Engineer: The target is an OmpR/PhoB-type domain-containing protein from Novosphingobium.

Target sequence: MATANSPSDDTPHELSGVVVGWKHRAFARNIHLTVQSSKTPRPTPEAIDTHHLLMTRNQALLLANYLMRVTGQQLPPRRRRTLWQRLFG

Starting minibinder sequence: SRTVEIVERRPGRVVLRVRTPSGTYYATLEPVSEQPQLIEVVARDARGRQLEQVMHVPVPEEDVGEGGPNAPIPEYVLYRALVDLEDEIAWHQ

The two are predicted to dock like this:
């Protein structure tokens, strides 16, 4: 069992990287979220792994709420360590 | 897309113009107002109509430095925005 030929890309693989960007597009009743990752924080485009995720509206909402809860929904605007927070809008 | 120009460049804002055989497009790069580490890239055609895809690039904190929303937008972000714009133009051909 040293190496099994995967019948598809669905074989469980773990990829690691730093999120270096994302973009989205509405697609019918879904959201196409593209997440970009890399081994470095300032990659050239050639070094970026692109992850295409098709999500229903509900799946996107559930994920967004989860991320807000664990990271951002409790953070004050001054997470920046300078005074430009007061210059936002 | 063979011709790229920076048609506006100031602290916290860059506009790229990309001329291609299929048309002229503009990409605007600006920090998100409450998140200066997050550069938003919005593309428009020559009539000002926004293309569907909106790109976001978080930058490392050291690239924002003391300038915050007025920090220069890093060159690697401009290049990333250009490549993404060219991909979107090709995708919608």
């Amino acid at each position: 069992m040293a190496t099994a030929n995967s019948p598809s890309d669905d074989t469980p693989h773990e990829l690691s990287g730093v999120v270096v960007g994302w973009k989205h597009r509405a697609f019918a009743r879904n959201i196409h979220l593209t997440v970009q990752s890399s081994k470095t924080p300032r990659p050239t485009p050639e070094a970026i792994d692109t992850h295409h995720l098709l999500m229903t509206r509900n799946q996107a909402l559930l994920l967004a709420n989860y991320l807000m809860r664990v990271t951002g929904q409790q953070l004050p605007p001054r997470r920046r360590r300078t005074l430009w927070q007061r210059l936002f809008g | 897309s063979r011709t790229v120009e920076i048609v506006e460049r100031r602290p916290g804002r860059v506009v790229l113009r990309v001329r291609t055989p299929s048309g002229t497009y503009y990409a605007t790069l600006e920090p998100v107002s409450e998140q200066p580490q997050l550069i938003e890239v919005v593309a428009r055609d020559a009539r000002g109509r926004q293309l569907e895809q909106v790109m976001h690039v978080p930058v490392p904190e050291e690239d924002v430095g003391e300038g915050g929303p007025n920090a220069p937008i890093p060159e690697y972000v401009l290049y990333r925005a250009l490549v993404d714009l060219e991909d979107e133009i090709a995708w919608h051909q």

Analyst: Every structure and binding outcome here comes from computation rather than measurement.

Engineer: What does E61G do to the starting binder, our first template?

Analyst: Predicted binding is far weaker, and the binder has no reliable placement. Its loop residue E61 makes no steady target contact, so contacts don't explain the drop. Glycine may make the loop too flexible.

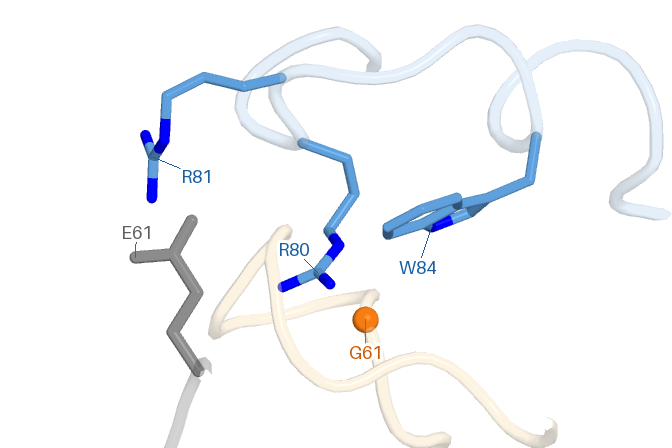
E61G is overlaid on the earlier pose near target R80, R81 and W84, with the old side chain gray, the new residue orange and the target's residues blue. Only one of the repeated predictions is pictured each time, with dashes for its possible hydrogen bonds; a bond that most other predictions lack is treated as absent in the text.

Engineer: And P69V, further along that loop?

Analyst: Predicted affinity is lower. Binder P69 rests against target W84 and F88, whereas with valine the docking is uncertain. Valine's branched side chain may suit the local loop shape poorly.

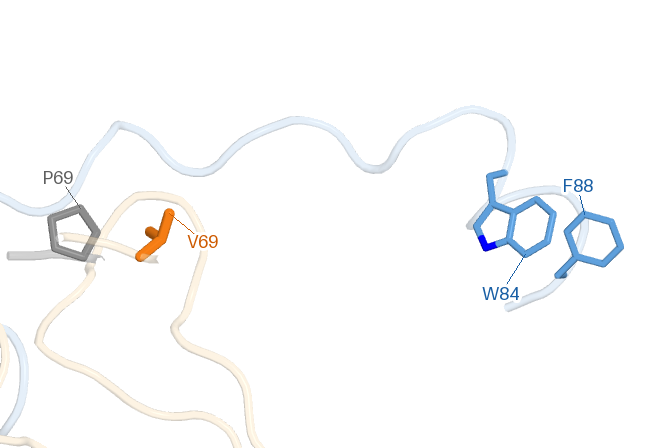
P69V is shown with target W84 and F88.

Engineer: What about P36I together with E61Q?

Analyst: Predicted binding is about the same, so the template stays. The binder shifts, but neither loop position holds a steady target contact before or after. Position 61 apparently can do without its charge, which fits a backbone explanation for the glycine result.

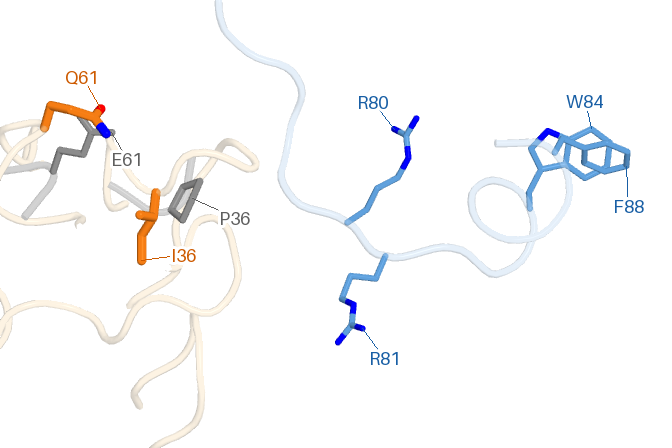
P36I and E61Q appear with target R80, R81, W84 and F88.

Engineer: This step pairs P36A with D63P. How does it fare?

Analyst: It gives much lower predicted affinity, with no dependable pose. In the template, binder P36 has no steady contact, while D63 lies against target R42 and forms a salt bridge with it. Proline removes that charge and constrains the loop, a plausible cause, though the substitutions aren't separated.

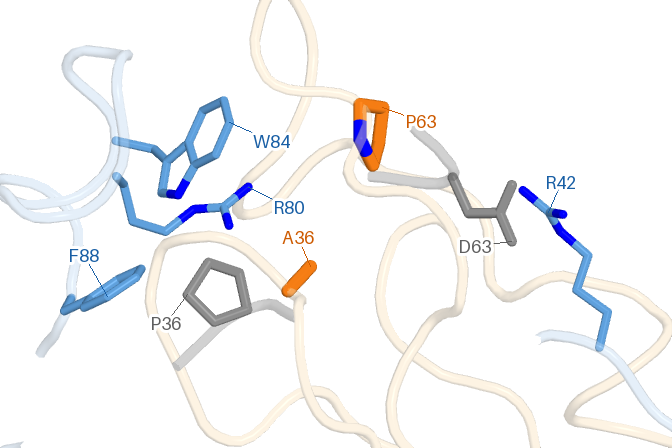
D63P and P36A are overlaid on the earlier pose with target R42, R80, W84 and F88.

Engineer: What does P36I do alone?

Analyst: Predicted affinity is essentially unchanged, and the substitution isn't kept. Isoleucine, like proline, finds no steady partner. As the pose shifts, binder E40 gains a salt bridge to target R78 and binder E62 loses its bridge to target R42, perhaps an even trade.

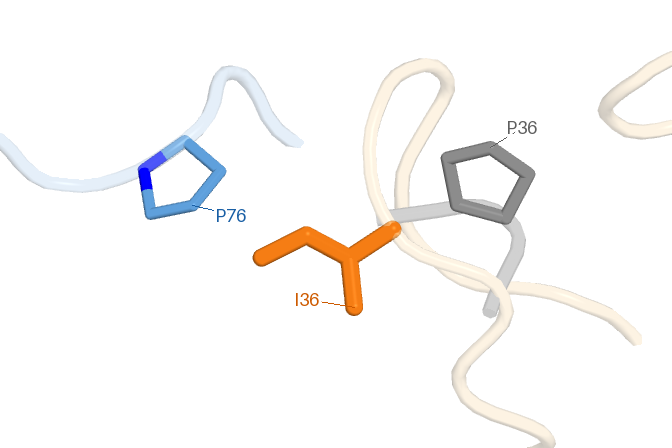
P36I is shown near target P76, with the old binder overlaid on the new pose.

Engineer: How about V54N?

Analyst: Binding is predicted to be weaker. Binder V54 sits against target H24, and their backbones share a hydrogen bond. With asparagine, no convincing arrangement emerges. A polar side chain may be costly to bury there, or may favor another backbone shape.

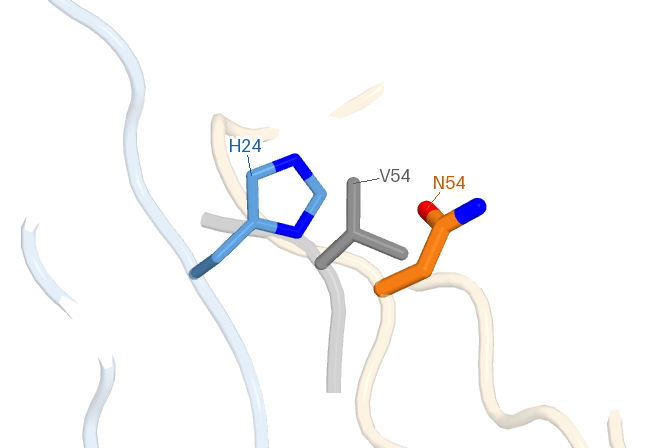
V54N is shown beside target H24.

Engineer: And E52W in the same loop?

Analyst: Predicted affinity is lower. Binder E52 forms a salt bridge with target R25, and the tryptophan variant cannot be placed with confidence. An aromatic ring can stack on arginine, but here it seems a poor replacement for the negative charge.

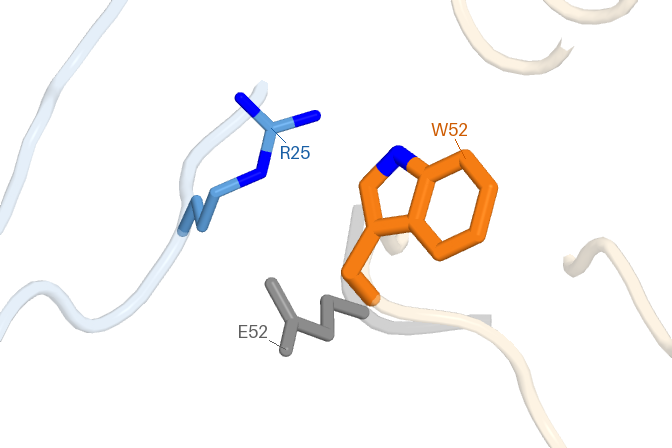
E52W is overlaid on the earlier pose beside target R25.

Engineer: What happens with P58L and P69A?

Analyst: Predicted binding is stronger, and this becomes the template. In the binder's fifth strand, L58 keeps proline's packing against target V20 and W22, reaches V19, and adds a backbone hydrogen bond with V20. Leucine has the backbone NH that proline lacks, which probably helps the strands pair.

Binder A69 gives up the contacts with target W84 and F88. Elsewhere, binder M55 now meets target K23, and binder R80 loses its hydrogen bond to target Q36. This step alone can't divide the credit.

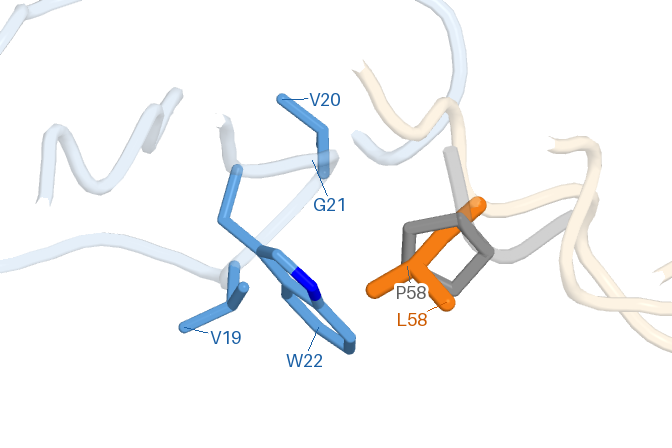
P58L is shown with target V19, V20, G21 and W22.

Engineer: On that template, what do Q53K and E88L do?

Analyst: They lower predicted affinity. Binder Q53 lies against target K23 and R25, whereas lysine brings a positive charge close to R25. In the binder's helix, L88 loses glutamate's salt bridge to that same arginine. Binder V54 also parts from target H24, although binder R80 regains target Q36. Both substitutions look electrostatically unfavorable beside this basic patch.

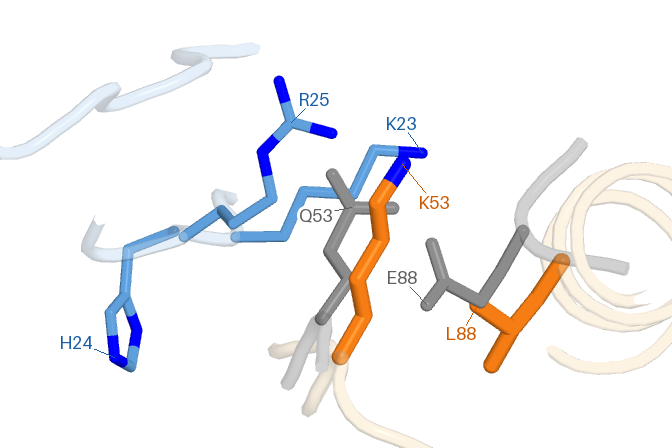
Q53K and E88L appear with target K23, H24 and R25.

Engineer: What about L58S?

Analyst: Predicted binding is weaker. Serine retains the backbone hydrogen bond and packing with target V20, but no longer reaches V19 or W22. Meanwhile, target H24 trades its contacts with binder V54 for ones with Q53. The backbone bond seems to be only part of leucine's value, with its hydrophobic bulk contributing too.

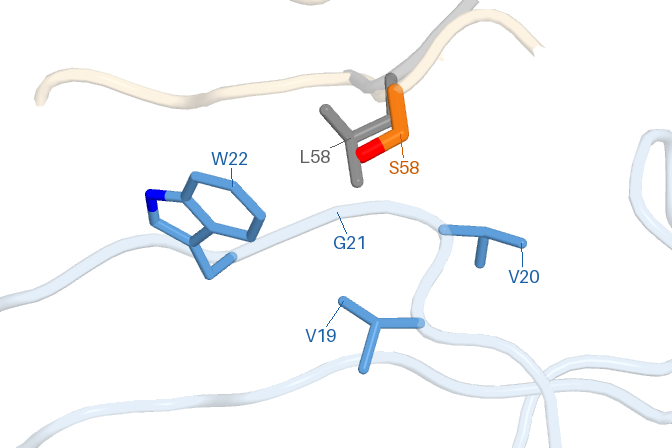
L58S is shown with target V19, V20, G21 and W22.

Engineer: And D87E, in the helix?

Analyst: Predicted affinity holds about level, so D87 stays. The binder's aspartate only grazes target K23, while the longer glutamate makes a salt bridge with it. Binder V54 loses its packing against target H24. That loss, or the cost of stripping water from the charges, may cancel the benefit.

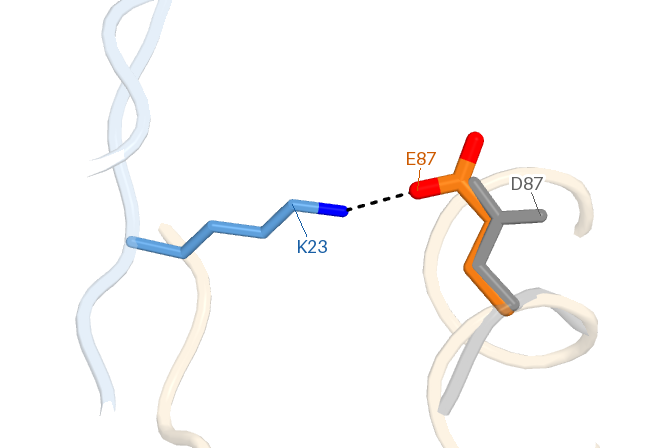
D87E is shown beside target K23, with the old binder overlaid on the new pose.

Engineer: How do L58I and P60L fare together?

Analyst: The pair weakens predicted binding. Binder I58 keeps the same partners as leucine. Binder P60 touches target P41 and R42, but L60 reaches only R42. Packing is also lost at binder V54 and D63, while W91 gains contact with target F27. Proline may hold this loop in a useful shape, though isoleucine could share the blame.

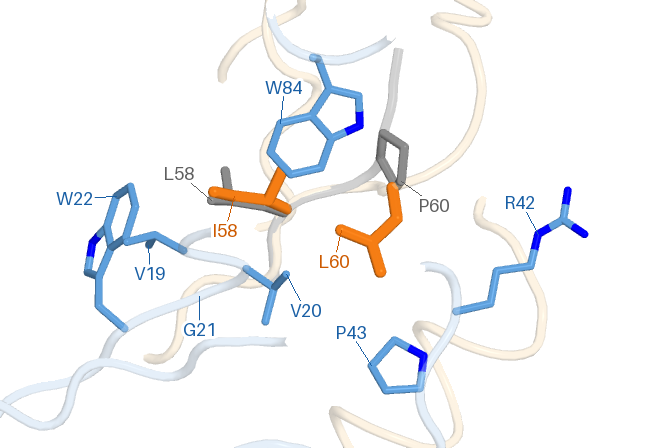
L58I and P60L appear with target V19, V20, G21, W22, R42, P43 and W84, with the old binder overlaid on the new pose.

Engineer: What comes of Q53T with Y79P?

Analyst: Predicted affinity is far higher, and both substitutions enter the template. Binder T53 still lies against target K23, and hydrogen-bonds to R25 where glutamine packed against it. In the binder's helix, P79 meets target P45, as tyrosine did. Binder H56 adds a hydrogen bond to the backbone of target W22, while binder V54 and L58 lose their hold on target H24 and V19, respectively.

These contacts don't readily explain so large a gain. Smaller side chains might allow closer seating, or proline might steady the early part of the helix, but neither substitution is isolated.

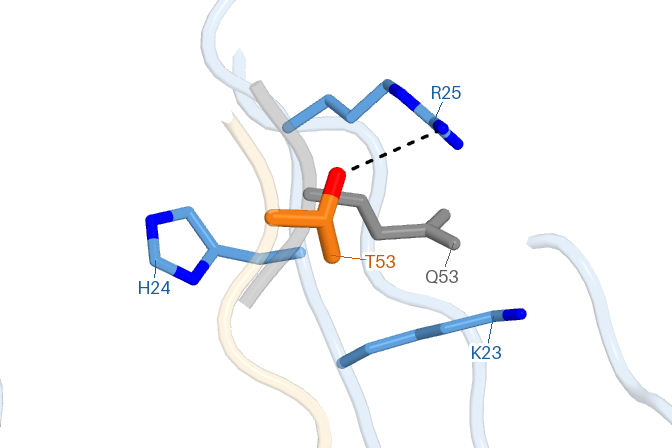
Q53T is shown with target K23, H24 and R25.

Engineer: What about E52W combined with H56F?

Analyst: Predicted binding is far weaker, with no trustworthy placement. In this template, binder E52 only brushes target R25 and A26. Binder H56 nestles against target W22 and hydrogen-bonds to its backbone through both main chain and side chain. Phenylalanine's ring cannot make that side-chain bond, which may matter, but E52W was already unfavorable alone on the starting design.

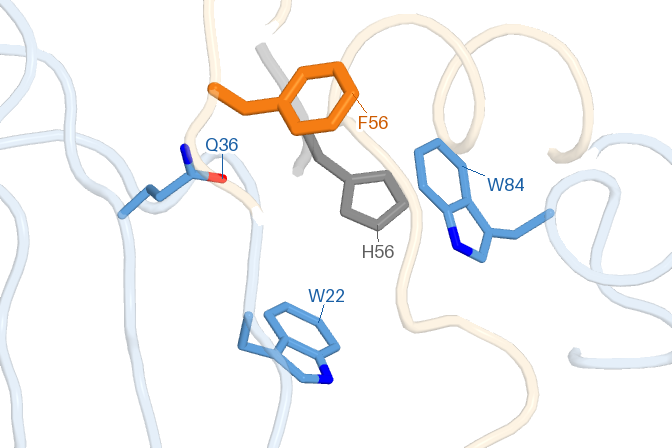
H56F is shown with target W22, Q36 and W84.

Engineer: And L58P, which restores the starting residue?

Analyst: Predicted affinity is much lower. Binder L58 packs against target V20 and shares a backbone hydrogen bond with it, and with proline the docking becomes uncertain. This step isolates position 58, supporting the idea that strand pairing needs its backbone NH.

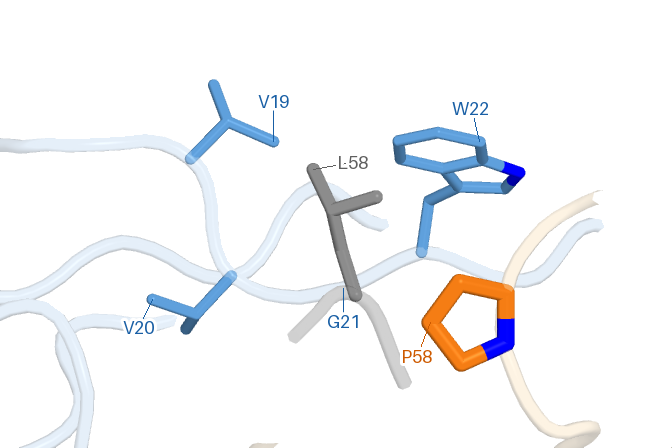
L58P is overlaid on the earlier pose with target V19, V20, G21 and W22.

Engineer: What do V54D and Y76K do?

Analyst: They make predicted binding far weaker. Binder Y76 lies against target R42, and lysine replaces that aromatic contact with a nearby like charge, so repulsion is a likely contributor. Binder position 54 only skims the target with either residue, though aspartate could still disturb the loop. Binder H56 also loses its side-chain bond to target W22.

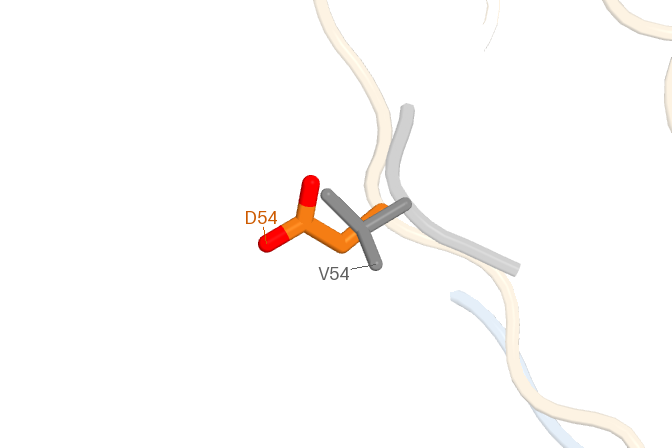
V54D is shown with no target residue near enough to draw.

Engineer: How about E52M with D63W?

Analyst: Affinity is predicted to be far lower. Binder position 52 remains in only glancing contact with target R25. Binder W63 rests against target R42 but cannot form aspartate's salt bridge, and binder H56 again loses its side-chain bond to target W22. Together with the D63P variant, this suggests that position 63 needs its charge, though both steps include another substitution.

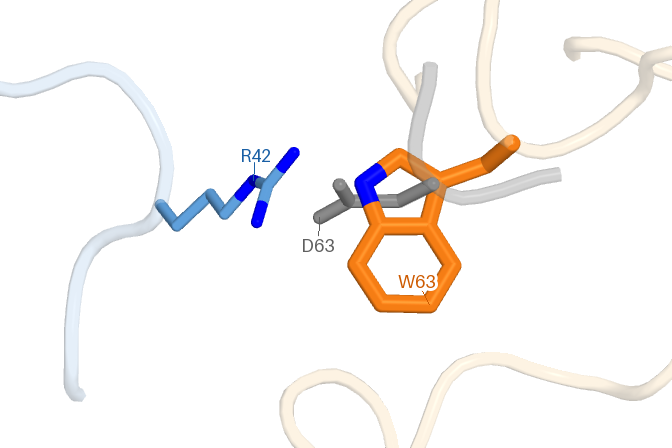
D63W is shown beside target R42.

Engineer: And M55L, in the fifth strand?

Analyst: Predicted binding is stronger, so leucine joins the template. Binder M55 packs against target K23, whereas L55 only grazes W22, K23 and Q36. The benefit may be indirect: binder E52 gains a salt bridge with target R25, and both E52 and T53 now lie against that arginine. Hydrogen bonds from binder T53, H56 and D84 to target R25, W22 and Q36, respectively, are lost, so the contacts give only a partial explanation.

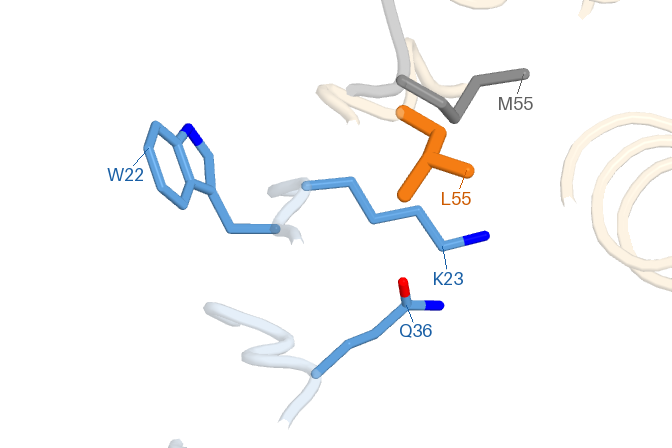
M55L is shown with target W22, K23 and Q36.

Engineer: Which design ranks best overall?

Analyst: The one carrying Q53T, M55L, P58L, P69A and Y79P. Its predicted binding is far stronger than the starting design's, and its interface is modelled with confidence.

Its sequence: SRTVEIVERRPGRVVLRVRTPSGTYYATLEPVSEQPQLIEVVARDARGRQLETVLHVLVPEEDVGEGGANAPIPEYVLPRALVDLEDEIAWHQ

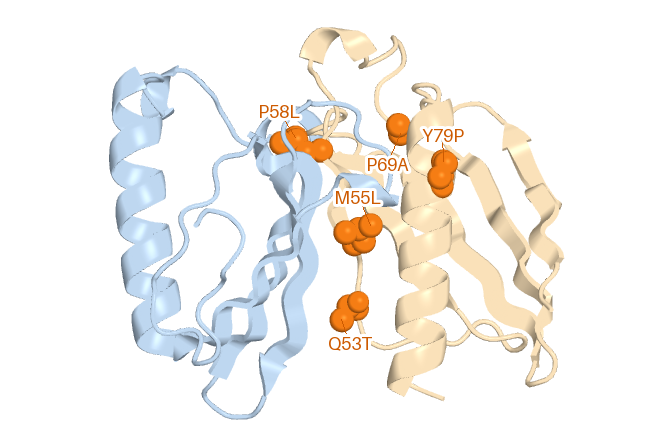
The whole final complex shows the target in pale blue and the binder in pale orange, with side chains that differ from the start as orange spheres.

Engineer: So what does this target want from a binder?

Analyst: The predictions favor a strand that pairs with the target's backbone, binder H56 with target W22 and binder L58 with target V20. Position 58 does best with both a backbone NH and a hydrophobic side chain, and binder L38 adds packing against target W22. Leucine is preferred to methionine at binder position 55.

Around that strand, they favor acids facing the target's basic residues: binder E52 at R25, E62 and D63 at R42, and D84 and E88 at K23. Binder P60 and Y76 also cover target R42, while binder T53 and W91 cover target R25. From the binder's helix, nonpolar P79 and V83 meet target P45, and binder R80 hydrogen-bonds to target Q36 and the V20 backbone. T53 and P79 are supported only as a pair, and several of these positions are never varied.

On the binder, the predictions disfavor proline or serine at 58, glycine at 61, valine at 69, asparagine at 54 and tryptophan at 52. The paired substitutions also argue, less directly, against removing the acid at 63 or placing lysine near target R25 or R42.